What makes a minibinder hold on to the bleomycin resistance protein?

The target is the bleomycin resistance protein, and the binder is a 63-residue minibinder. No binding has been measured here: every structure and every outcome below is computed, so read each one as a prediction.

Target sequence: MSQSFLSDPVSRATSDSTGNAPQGGWADLVPELSVSNLQDSLSFWRDLLGFEVAYDRPAARFAYLVRGRLQVMLCELNGRWETAAMERPFGRGINFQMVVDRIAPMLKALENANWPLYEQASETWYRVGDQEYGQREFLVQDPDGYLMRFAERLGIREPSPQVRSGGDITR

Starting design: MLEEIKIPLSEEAKKRIEEELSKYKNAEILYATKVPSSKEVLVALKVFEGGKKYFTAVQVPYD

Predicted starting complex, target first:
């Protein structure tokens, strides 16, 4: 297959790139998502949710995305990471918790695009030790079904005697 | 055509999905997902309408 040379990991590592390394530095954990169509994925991640392409490798159909401290790689299916037959929804059994400053702009963009949520926005305060930690989160799938949990930290508070955290539902 | 949906569905759920899908002239089913919190099946779609492409879904009770 002539296309197999474009999917070779060595060929991808040396193929022409456009863009730059992430301005805030490389993250220590960066998922690489195999996607069925890179442009469909970019319509979700970049155009709808505000991720930016730090750099890409067009011949490899690869893009490196950043949003604040979040970093994600997208690459069209090429056999390399396909540990079993790929059938949508992709990424079964996983969610990616992605902390952002504010979830409201993402929710508005998704609503304006009529993009469905896996789980509506909710607020949970959960106890860890002698304090409670709050976050507001929603869950959404991308075009291949990869499940993201976008969360906004709400801070820390002292526990109340009547308060029981619902955070164990999200764990 | 519901054969792209790989999860088991009741006959009532299949009928609900067919009714909702009939509202779209040109759509591709991307996947189906059970949504535990609402007890619904979500069927994700790529829709081609009026020269535009957009993504949406139908959600119906799965029981």
């Amino acid at each position: 297959m002539s296309q197999s040379f474009l999917s070779d990991p060595v060929s991808r590592a040396t193929s022409d790139s456009t863009g730059n390394a992430p301005q805030g530095g490389w993250a220590d954990l960066v998922p690489e998502l195999s996607v069925s169509n890179l442009q469909d994925s970019l319509s979700f991640w970049r155009d709808l949710l505000g991720f930016e392409v730090a750099y890409d490798r067009p011949a490899a159909r690869f893009a490196y995305l950043v949003r604040g401290r979040l970093q994600v790689m997208l690459c069209e299916l090429n056999g390399r990471w396909e540990t079993a037959a790929m059938e949508r929804p992709f990424g079964r059994g996983i969610n990616f918790q992605m902390v952002v400053d504010r979830i409201a702009p993402m929710l508005k963009a998704l609503e304006n695009a009529n993009w469905p949520l896996y789980e509506q926005a909710s607020e949970t305060w959960y106890r860890v030790g002698d304090q409670e930690y709050g976050q507001r989160e929603f869950l959404v799938q991308d075009p291949d079904g990869y499940l993201m949990r976008f969360a906004e930290r709400l801070g820390i508070r002292e526990p109340s005697p009547q308060v029981r955290s619902g955070g164990d539902i999200t764990r | 055509m519901l054969e792209e949906i790989k999860i088991p569905l009741s006959e009532e759920a299949k009928k609900r999905i067919e009714e909702e899908l009939s509202k779209y002239k040109n759509a591709e089913i991307l996947y189906a997902t059970k949504v535990p919190s609402s007890k619904e099946v979500l069927v994700a779609l790529k829709v081609f309408e009026g020269g535009k492409k957009y993504f949406t879904a139908v959600q119906v009770p799965y029981d």

The starting design is the first reference. Its Tyr31, on the binder's first strand, lies against the target's Arg88, Pro89, Gln141, Pro143, Asp144 and Gly145, and its side chain hydrogen-bonds to the backbone of Asp142. The first variant carries a single mutation, Y31S. Would you expect Y31S to loosen this binder's hold on the target?

Result: Yes, the hold is predicted to loosen, and the reference stays as it is. The model finds no dependable placement for the variant, so there are no new contacts to read. A likely reason is size: serine is polar but has no aromatic ring to cover so broad a patch.

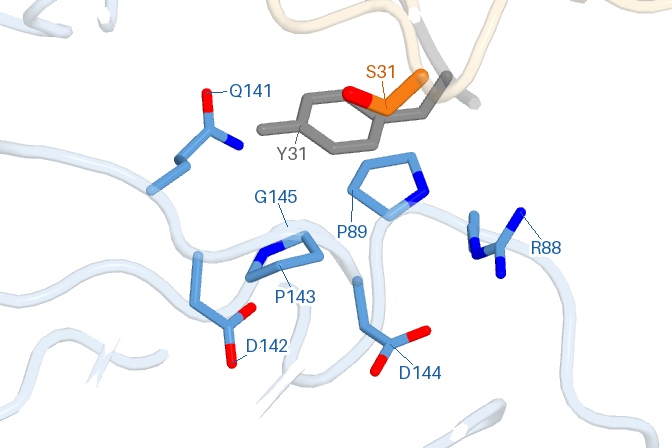
Close-up of Y31S laid onto the earlier design's pose, with the old side chain gray, the new one orange and the target's Arg88, Pro89, Gln141, Asp142, Pro143, Asp144 and Gly145 blue. The close-ups each come from a single predicted structure, whose polar contacts are dashed; the discussion ignores those that don't recur across predictions.

The next variant pairs L42I on the second strand with A57G on the third. In the reference, Leu42 and Ala57 both rest on the target's Pro116, in a loop. Up, down, or flat: predicted binding after L42I and A57G together?

Result: Up, by a large predicted margin, so this variant becomes the reference. Ile42 still covers Pro116, while Gly57 forms a backbone-to-backbone hydrogen bond with Asn114. Nearby, the binder's Ala44 now meets Trp115, Gln59 meets Pro116, and Thr56 adds a bond to the backbone of Ala113. Lys6 loses its contact with Glu87. Glycine's lack of a side chain may let the strand sit closer, but this pair alone can't say which mutation matters more.

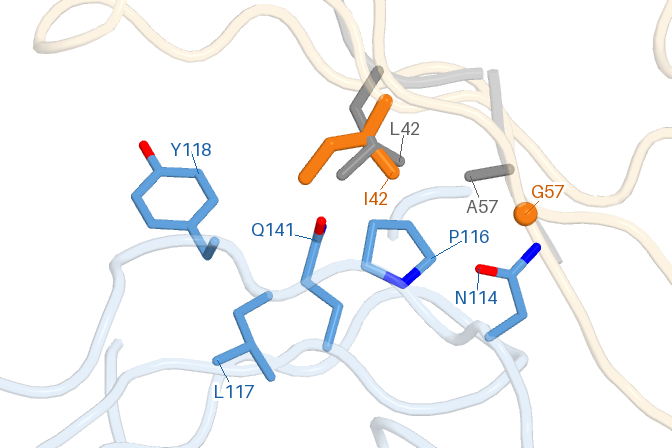
Close-up of L42I and A57G, with the target's Asn114, Pro116, Leu117, Tyr118 and Gln141.

Now L30I on the first strand joins T56D on the third. Leu30 rests on the target's Pro143, and the side chain of Thr56 hydrogen-bonds to the backbone of Ala113 and Asn114. Categorise L30I with T56D: affinity-enhancing, affinity-reducing, or affinity-neutral.

Result: Affinity-reducing, strongly so in the prediction, and the reference is kept. Ile30 touches Arg88 instead of Pro143, Asp56 bonds to Asn114 but no longer to the backbone there, and the binder's Tyr31 loses Pro89. Aspartate's negative charge may suit this spot less well than threonine's small neutral hydroxyl, though the change at position 30 could be equally to blame.

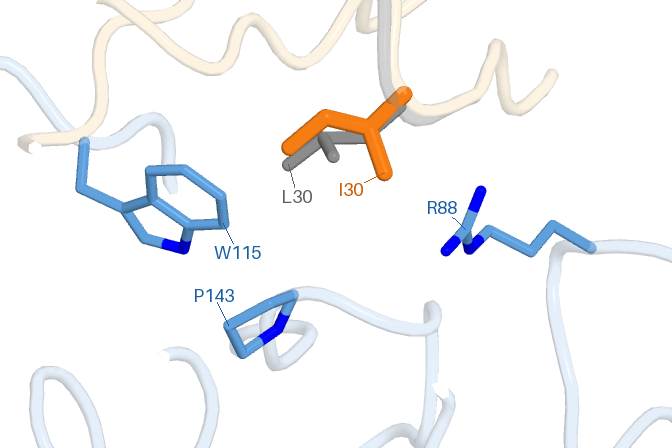
Close-up of L30I, with the target's Arg88, Trp115 and Pro143.

Two third-strand mutations come next, F55Y and Q59R. Phe55 lies against the target's Asp40, Trp115 and Pro143, and Gln59 against Pro116. Where does the F55Y and Q59R variant land relative to the reference?

Result: Below it, by prediction, so the reference doesn't change. Tyr55 gains a hydrogen bond to Asp40 but gives up Pro143, and Arg59 bonds to the backbone of Leu117. Meanwhile the binder loses Ala44's contact with Trp115, Thr56's bond to Ala113 and Gly57's bond to Asn114. The new polar bonds apparently don't repay those losses, and the two mutations can't be told apart here.

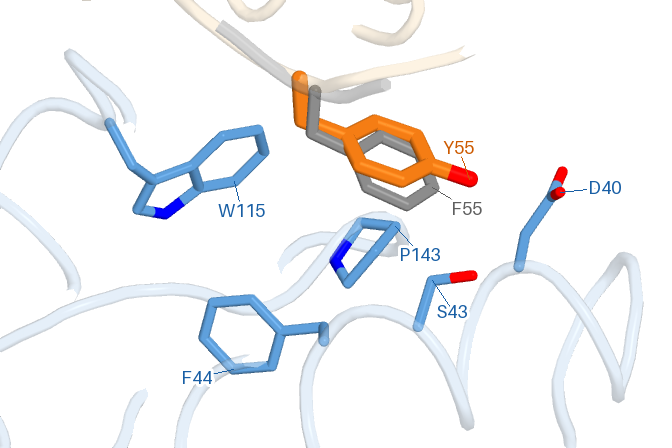
Close-up of F55Y, with the target's Asp40, Ser43, Phe44, Trp115 and Pro143.

This variant combines T33S on the first strand with T56Y on the third. Thr33 touches the target's Tyr118 and Gln141 and hydrogen-bonds to Gln141; Thr56 holds the backbone of Ala113 and Asn114. If the T33S and T56Y variant were made, would it lose grip on the target?

Result: Yes, its grip is predicted to loosen, and the reference remains. Ser33 keeps the bond to Gln141 but not the contact with Tyr118, perhaps because it lacks threonine's methyl group. The bulkier Tyr56 rests on Asn114 without the backbone bonds, and Gly57 loses its own bond there. A new bond from the binder's Lys53 to Ser43 doesn't make up the difference. Either mutation could be responsible.

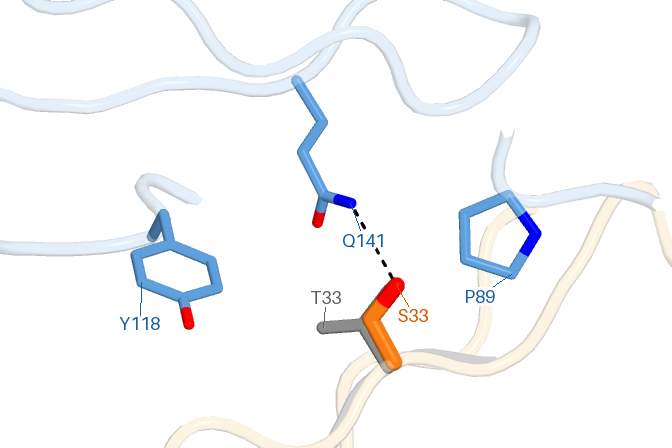
Close-up of T33S, with the target's Pro89, Tyr118 and Gln141.

Next is G57A by itself. Gly57, on the third strand, shares a backbone-to-backbone hydrogen bond with the target's Asn114. We are trying to decide which designs to keep, so may I ask whether the G57A variant should bind the target worse than the reference?

Result: Yes, far worse in the prediction, so the reference stands. Ala57 touches Pro116, but the backbone bond to Asn114 disappears, and so do both of Thr56's bonds. Alanine is only one methyl group larger, so the likely inference is that there is little room here for any side chain.

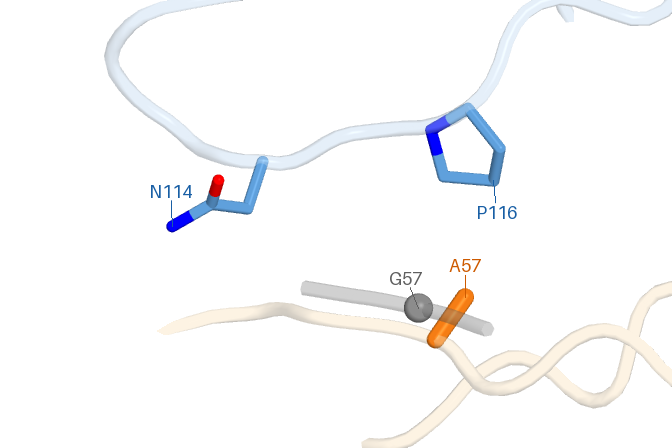
Close-up of G57A, with the target's Asn114 and Pro116.

L30G removes a whole side chain from the first strand, where Leu30 rests on the target's Pro143. Would you expect L30G to loosen this binder's hold on the target?

Result: Yes, it is predicted to loosen greatly, and the reference is unchanged. The model can't place this variant reliably. Glycine offers no nonpolar surface to set against Pro143, which is the probable cause, and here no second mutation clouds the picture.

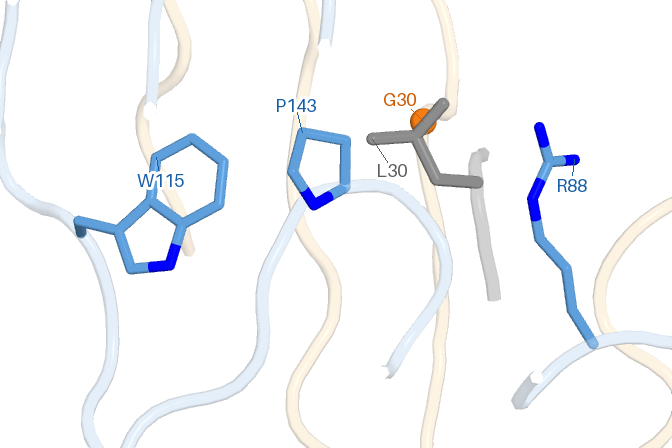
Close-up of L30G, with the target's Arg88, Trp115 and Pro143.

Position 31 returns with Y31K. Tyr31 still covers the target's Arg88, Pro89, Gln141, Pro143, Asp144 and Gly145 and bonds to the backbone of Asp142. Up, down, or flat: predicted binding after Y31K?

Result: Down, and by a large predicted margin; the reference is kept. Once again no trustworthy placement emerges. Lysine is long and could in principle pair with the acidic residues nearby, but it has no aromatic ring, and its charge apparently doesn't compensate.

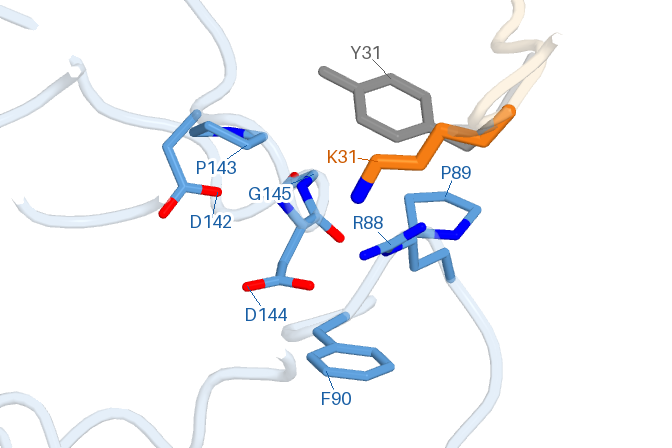
Close-up of Y31K laid onto the earlier design's pose, with the target's Arg88, Pro89, Phe90, Asp142, Pro143, Asp144 and Gly145.

F55L now changes position 55 alone. Phe55, on the third strand, lies against the target's Asp40, Trp115 and Pro143. Categorise F55L: affinity-enhancing, affinity-reducing, or affinity-neutral.

Result: Affinity-enhancing, as predicted, and the variant becomes the reference. Leu55 keeps Trp115 and Pro143 and exchanges Asp40 for Phe44. That swaps a charged neighbor for a nonpolar one, which plausibly suits a greasy side chain better.

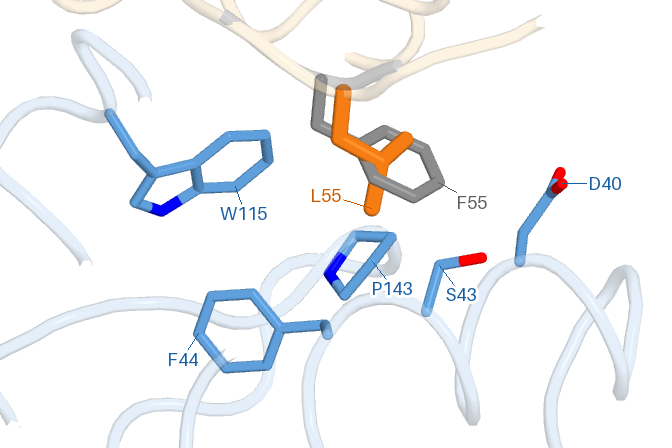
Close-up of F55L, with the target's Asp40, Ser43, Phe44, Trp115 and Pro143.

A44G on the second strand and T56S on the third each trim away one methyl group. Ala44 touches the target's Trp115, and Thr56 bonds to the backbone of Ala113 and Asn114. Where does the A44G and T56S variant land relative to the reference?

Result: Below it, in the prediction, so the reference holds. Gly44 has almost no contact with Trp115. Ser56 still bonds to the backbone of Ala113, and to Asn114 as well. Leu30 and Tyr31 shift toward Trp115, and Tyr31 loses its bond to Asp142. The missing nonpolar methyls may explain the drop, but the two can't be separated.

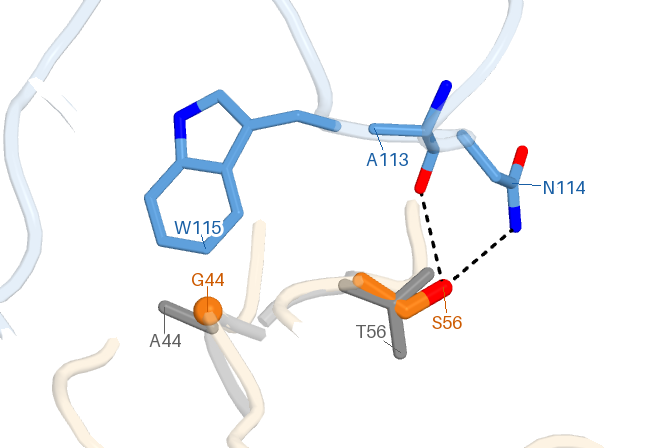
Close-up of A44G and T56S, with the target's Ala113, Asn114 and Trp115.

K34Y sits on the first strand and S37K in the loop after it. Lys34 only grazes the target's Tyr118, and Ser37 only grazes Glu119. If the K34Y and S37K variant were made, would it lose grip on the target?

Result: No, its grip is predicted to tighten, and it becomes the reference. Tyr34 makes no more of Tyr118 than lysine did, whereas Lys37 reaches Glu119 and forms a salt bridge. Opposite charges are the natural explanation, although K34Y hasn't been tested apart from S37K.

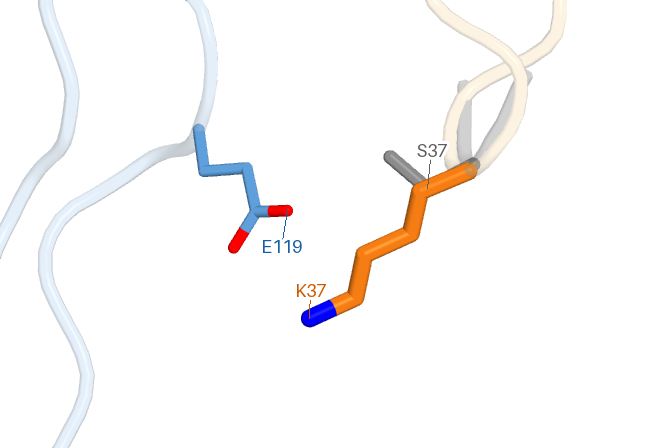
Close-up of S37K, with the target's Glu119.

Y31I on the first strand is now joined by I42M on the second. Tyr31 has its broad set of contacts and its bond to the backbone of Asp142, and Ile42 covers the target's Pro116. We are choosing which designs to keep, so should the Y31I and I42M variant bind the target worse than the reference?

Result: Yes, worse than the reference, by prediction, and the reference stays. Ile31 retains Arg88, Pro89, Pro143 and Asp144 but loses Gln141, Gly145 and the hydrogen bond, since isoleucine has no hydroxyl to offer. Met42 still covers Pro116. The binder's Thr33 also loses Tyr118 and its bond to Gln141. How much of this belongs to I42M is unclear.

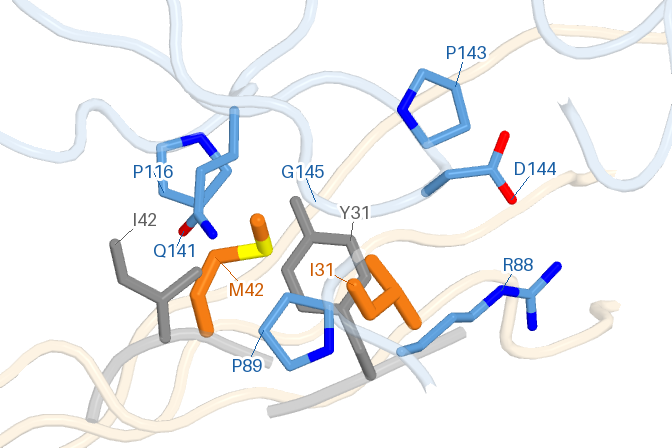
Close-up of Y31I and I42M, with the target's Arg88, Pro89, Pro116, Gln141, Pro143, Asp144 and Gly145.

S10T lies in a binder loop, where Ser10 has no lasting contact with the target. Would you expect S10T to loosen this binder's hold on the target?

Result: No, the hold is predicted to be essentially unchanged, and the reference is kept. Thr10 doesn't reach the target either, so a small, similar swap has little to disturb.

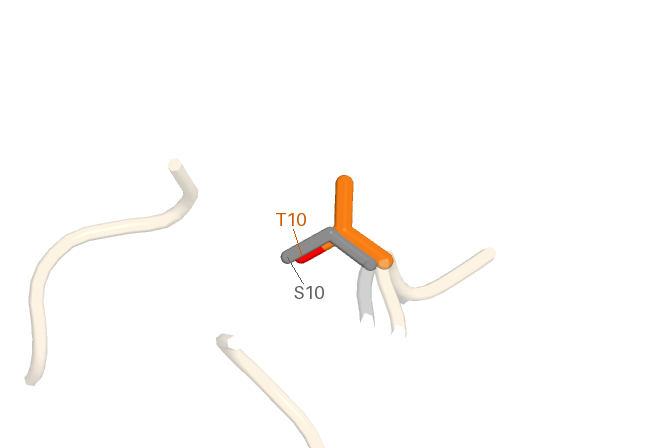
Close-up of S10T, with no target residue near enough to be drawn.

E40K reverses a charge on the second strand, where Glu40 has no lasting contact with the target. Up, down, or flat: predicted binding after E40K?

Result: Flat, by prediction, so the reference doesn't move. Lys40 does gain a hydrogen bond to the backbone of Leu117, but the binder's Lys37 no longer rests against Glu119. The gain and the loss may roughly cancel.

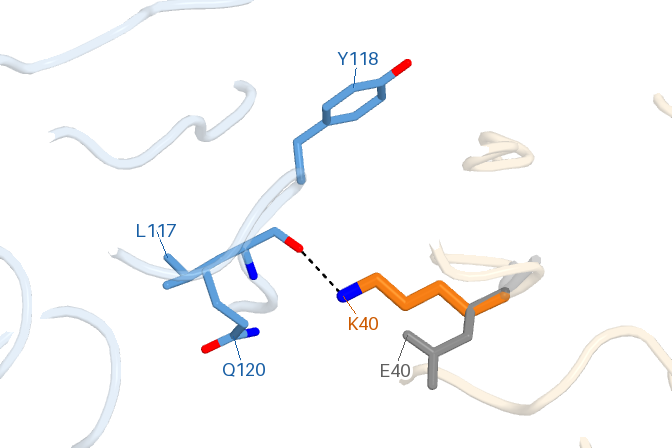
Close-up of E40K, with the target's Leu117, Tyr118 and Gln120.

G57A comes back, this time with Q59L, also on the third strand. Gly57 has its backbone bond to the target's Asn114, and Gln59 touches Pro116. Categorise G57A with Q59L: affinity-enhancing, affinity-reducing, or affinity-neutral.

Result: Affinity-reducing, with a large predicted loss, and the reference remains. Ala57 touches Pro116 but loses the bond to Asn114, while Leu59 keeps its place on Pro116. The loss matches what G57A does alone on an earlier reference, so the added methyl is the likelier culprit, though Q59L isn't tested by itself.

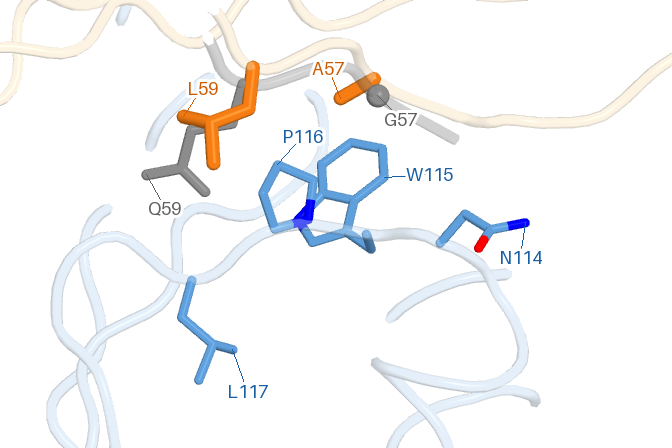
Close-up of G57A and Q59L, with the target's Asn114, Trp115, Pro116 and Leu117.

K53A and Q59V both fall on the third strand. Lys53 forms a salt bridge with the target's Asp40, and Gln59 touches Pro116. Where does the K53A and Q59V variant land relative to the reference?

Result: On par, as predicted, so the reference is retained. Ala53 has no lasting contact, yet Val59 stays on Pro116, Gly57's backbone bonds to Asn114, and Lys6 touches Glu87. The binder's Lys46 also pairs with Asp40 in the reference, which may be why losing Lys53 costs so little.

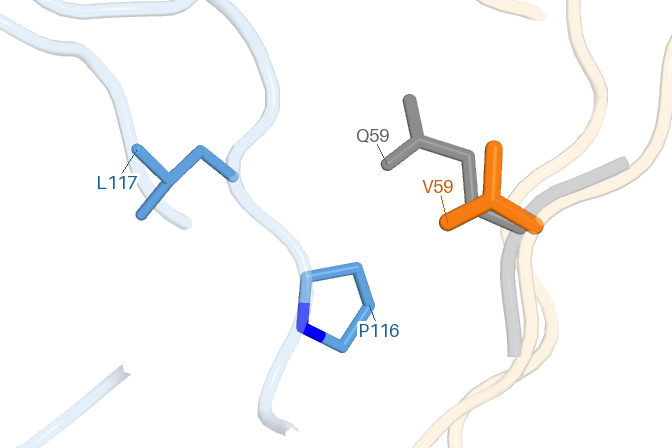
Close-up of Q59V, with the target's Pro116 and Leu117.

The overall best is therefore the variant that carries L42I, A57G, F55L, K34Y and S37K, and it is predicted to bind far better than the starting design.

Final design: MLEEIKIPLSEEAKKRIEEELSKYKNAEILYATYVPKSKEVIVALKVFEGGKKYLTGVQVPYD

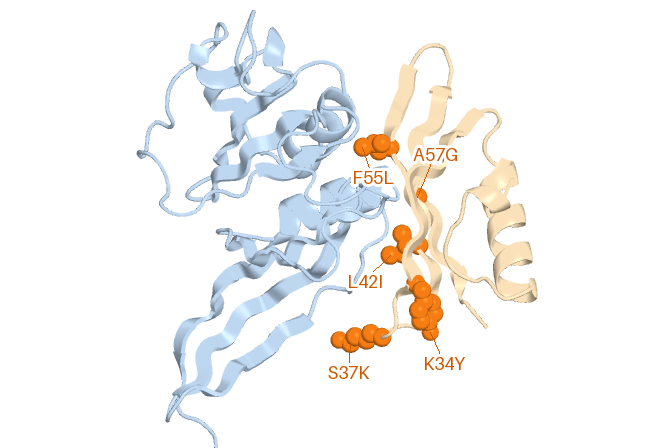
The whole final complex, with the target pale blue, the binder pale orange and the side chains that differ from the start shown as orange spheres.

What does this target want from a binder? The predictions favor an aromatic side chain with a hydroxyl at position 31, set against Arg88, Pro89 and the Gln141 to Gly145 stretch: serine and lysine each fail there alone, and isoleucine does no better in company. Position 30 needs a nonpolar side chain, with leucine the best seen. Position 55 favors leucine over phenylalanine beside Phe44, Trp115 and Pro143, and tyrosine appears only in a weaker pair.

Position 57 should stay glycine, so that the strand can bond to the backbone of Asn114. Beside it, threonine at 56 looks well suited to the backbone of Ala113 and Asn114, but aspartate, tyrosine and serine were each tried only alongside another mutation. The same caution covers threonine at 33, alanine at 44 and isoleucine at 42, which sits on Pro116.

Charge helps where it meets its opposite. Lysine at 37 faces Glu119, and lysine at 46, never varied here, faces Asp40; lysine at 53 seems dispensable. Position 59 appears to accept valine as readily as glutamine, and position 10 hardly matters. Above all, the predictions advise against adding bulk at 57, stripping the side chain from 30, or giving up the ring at 31.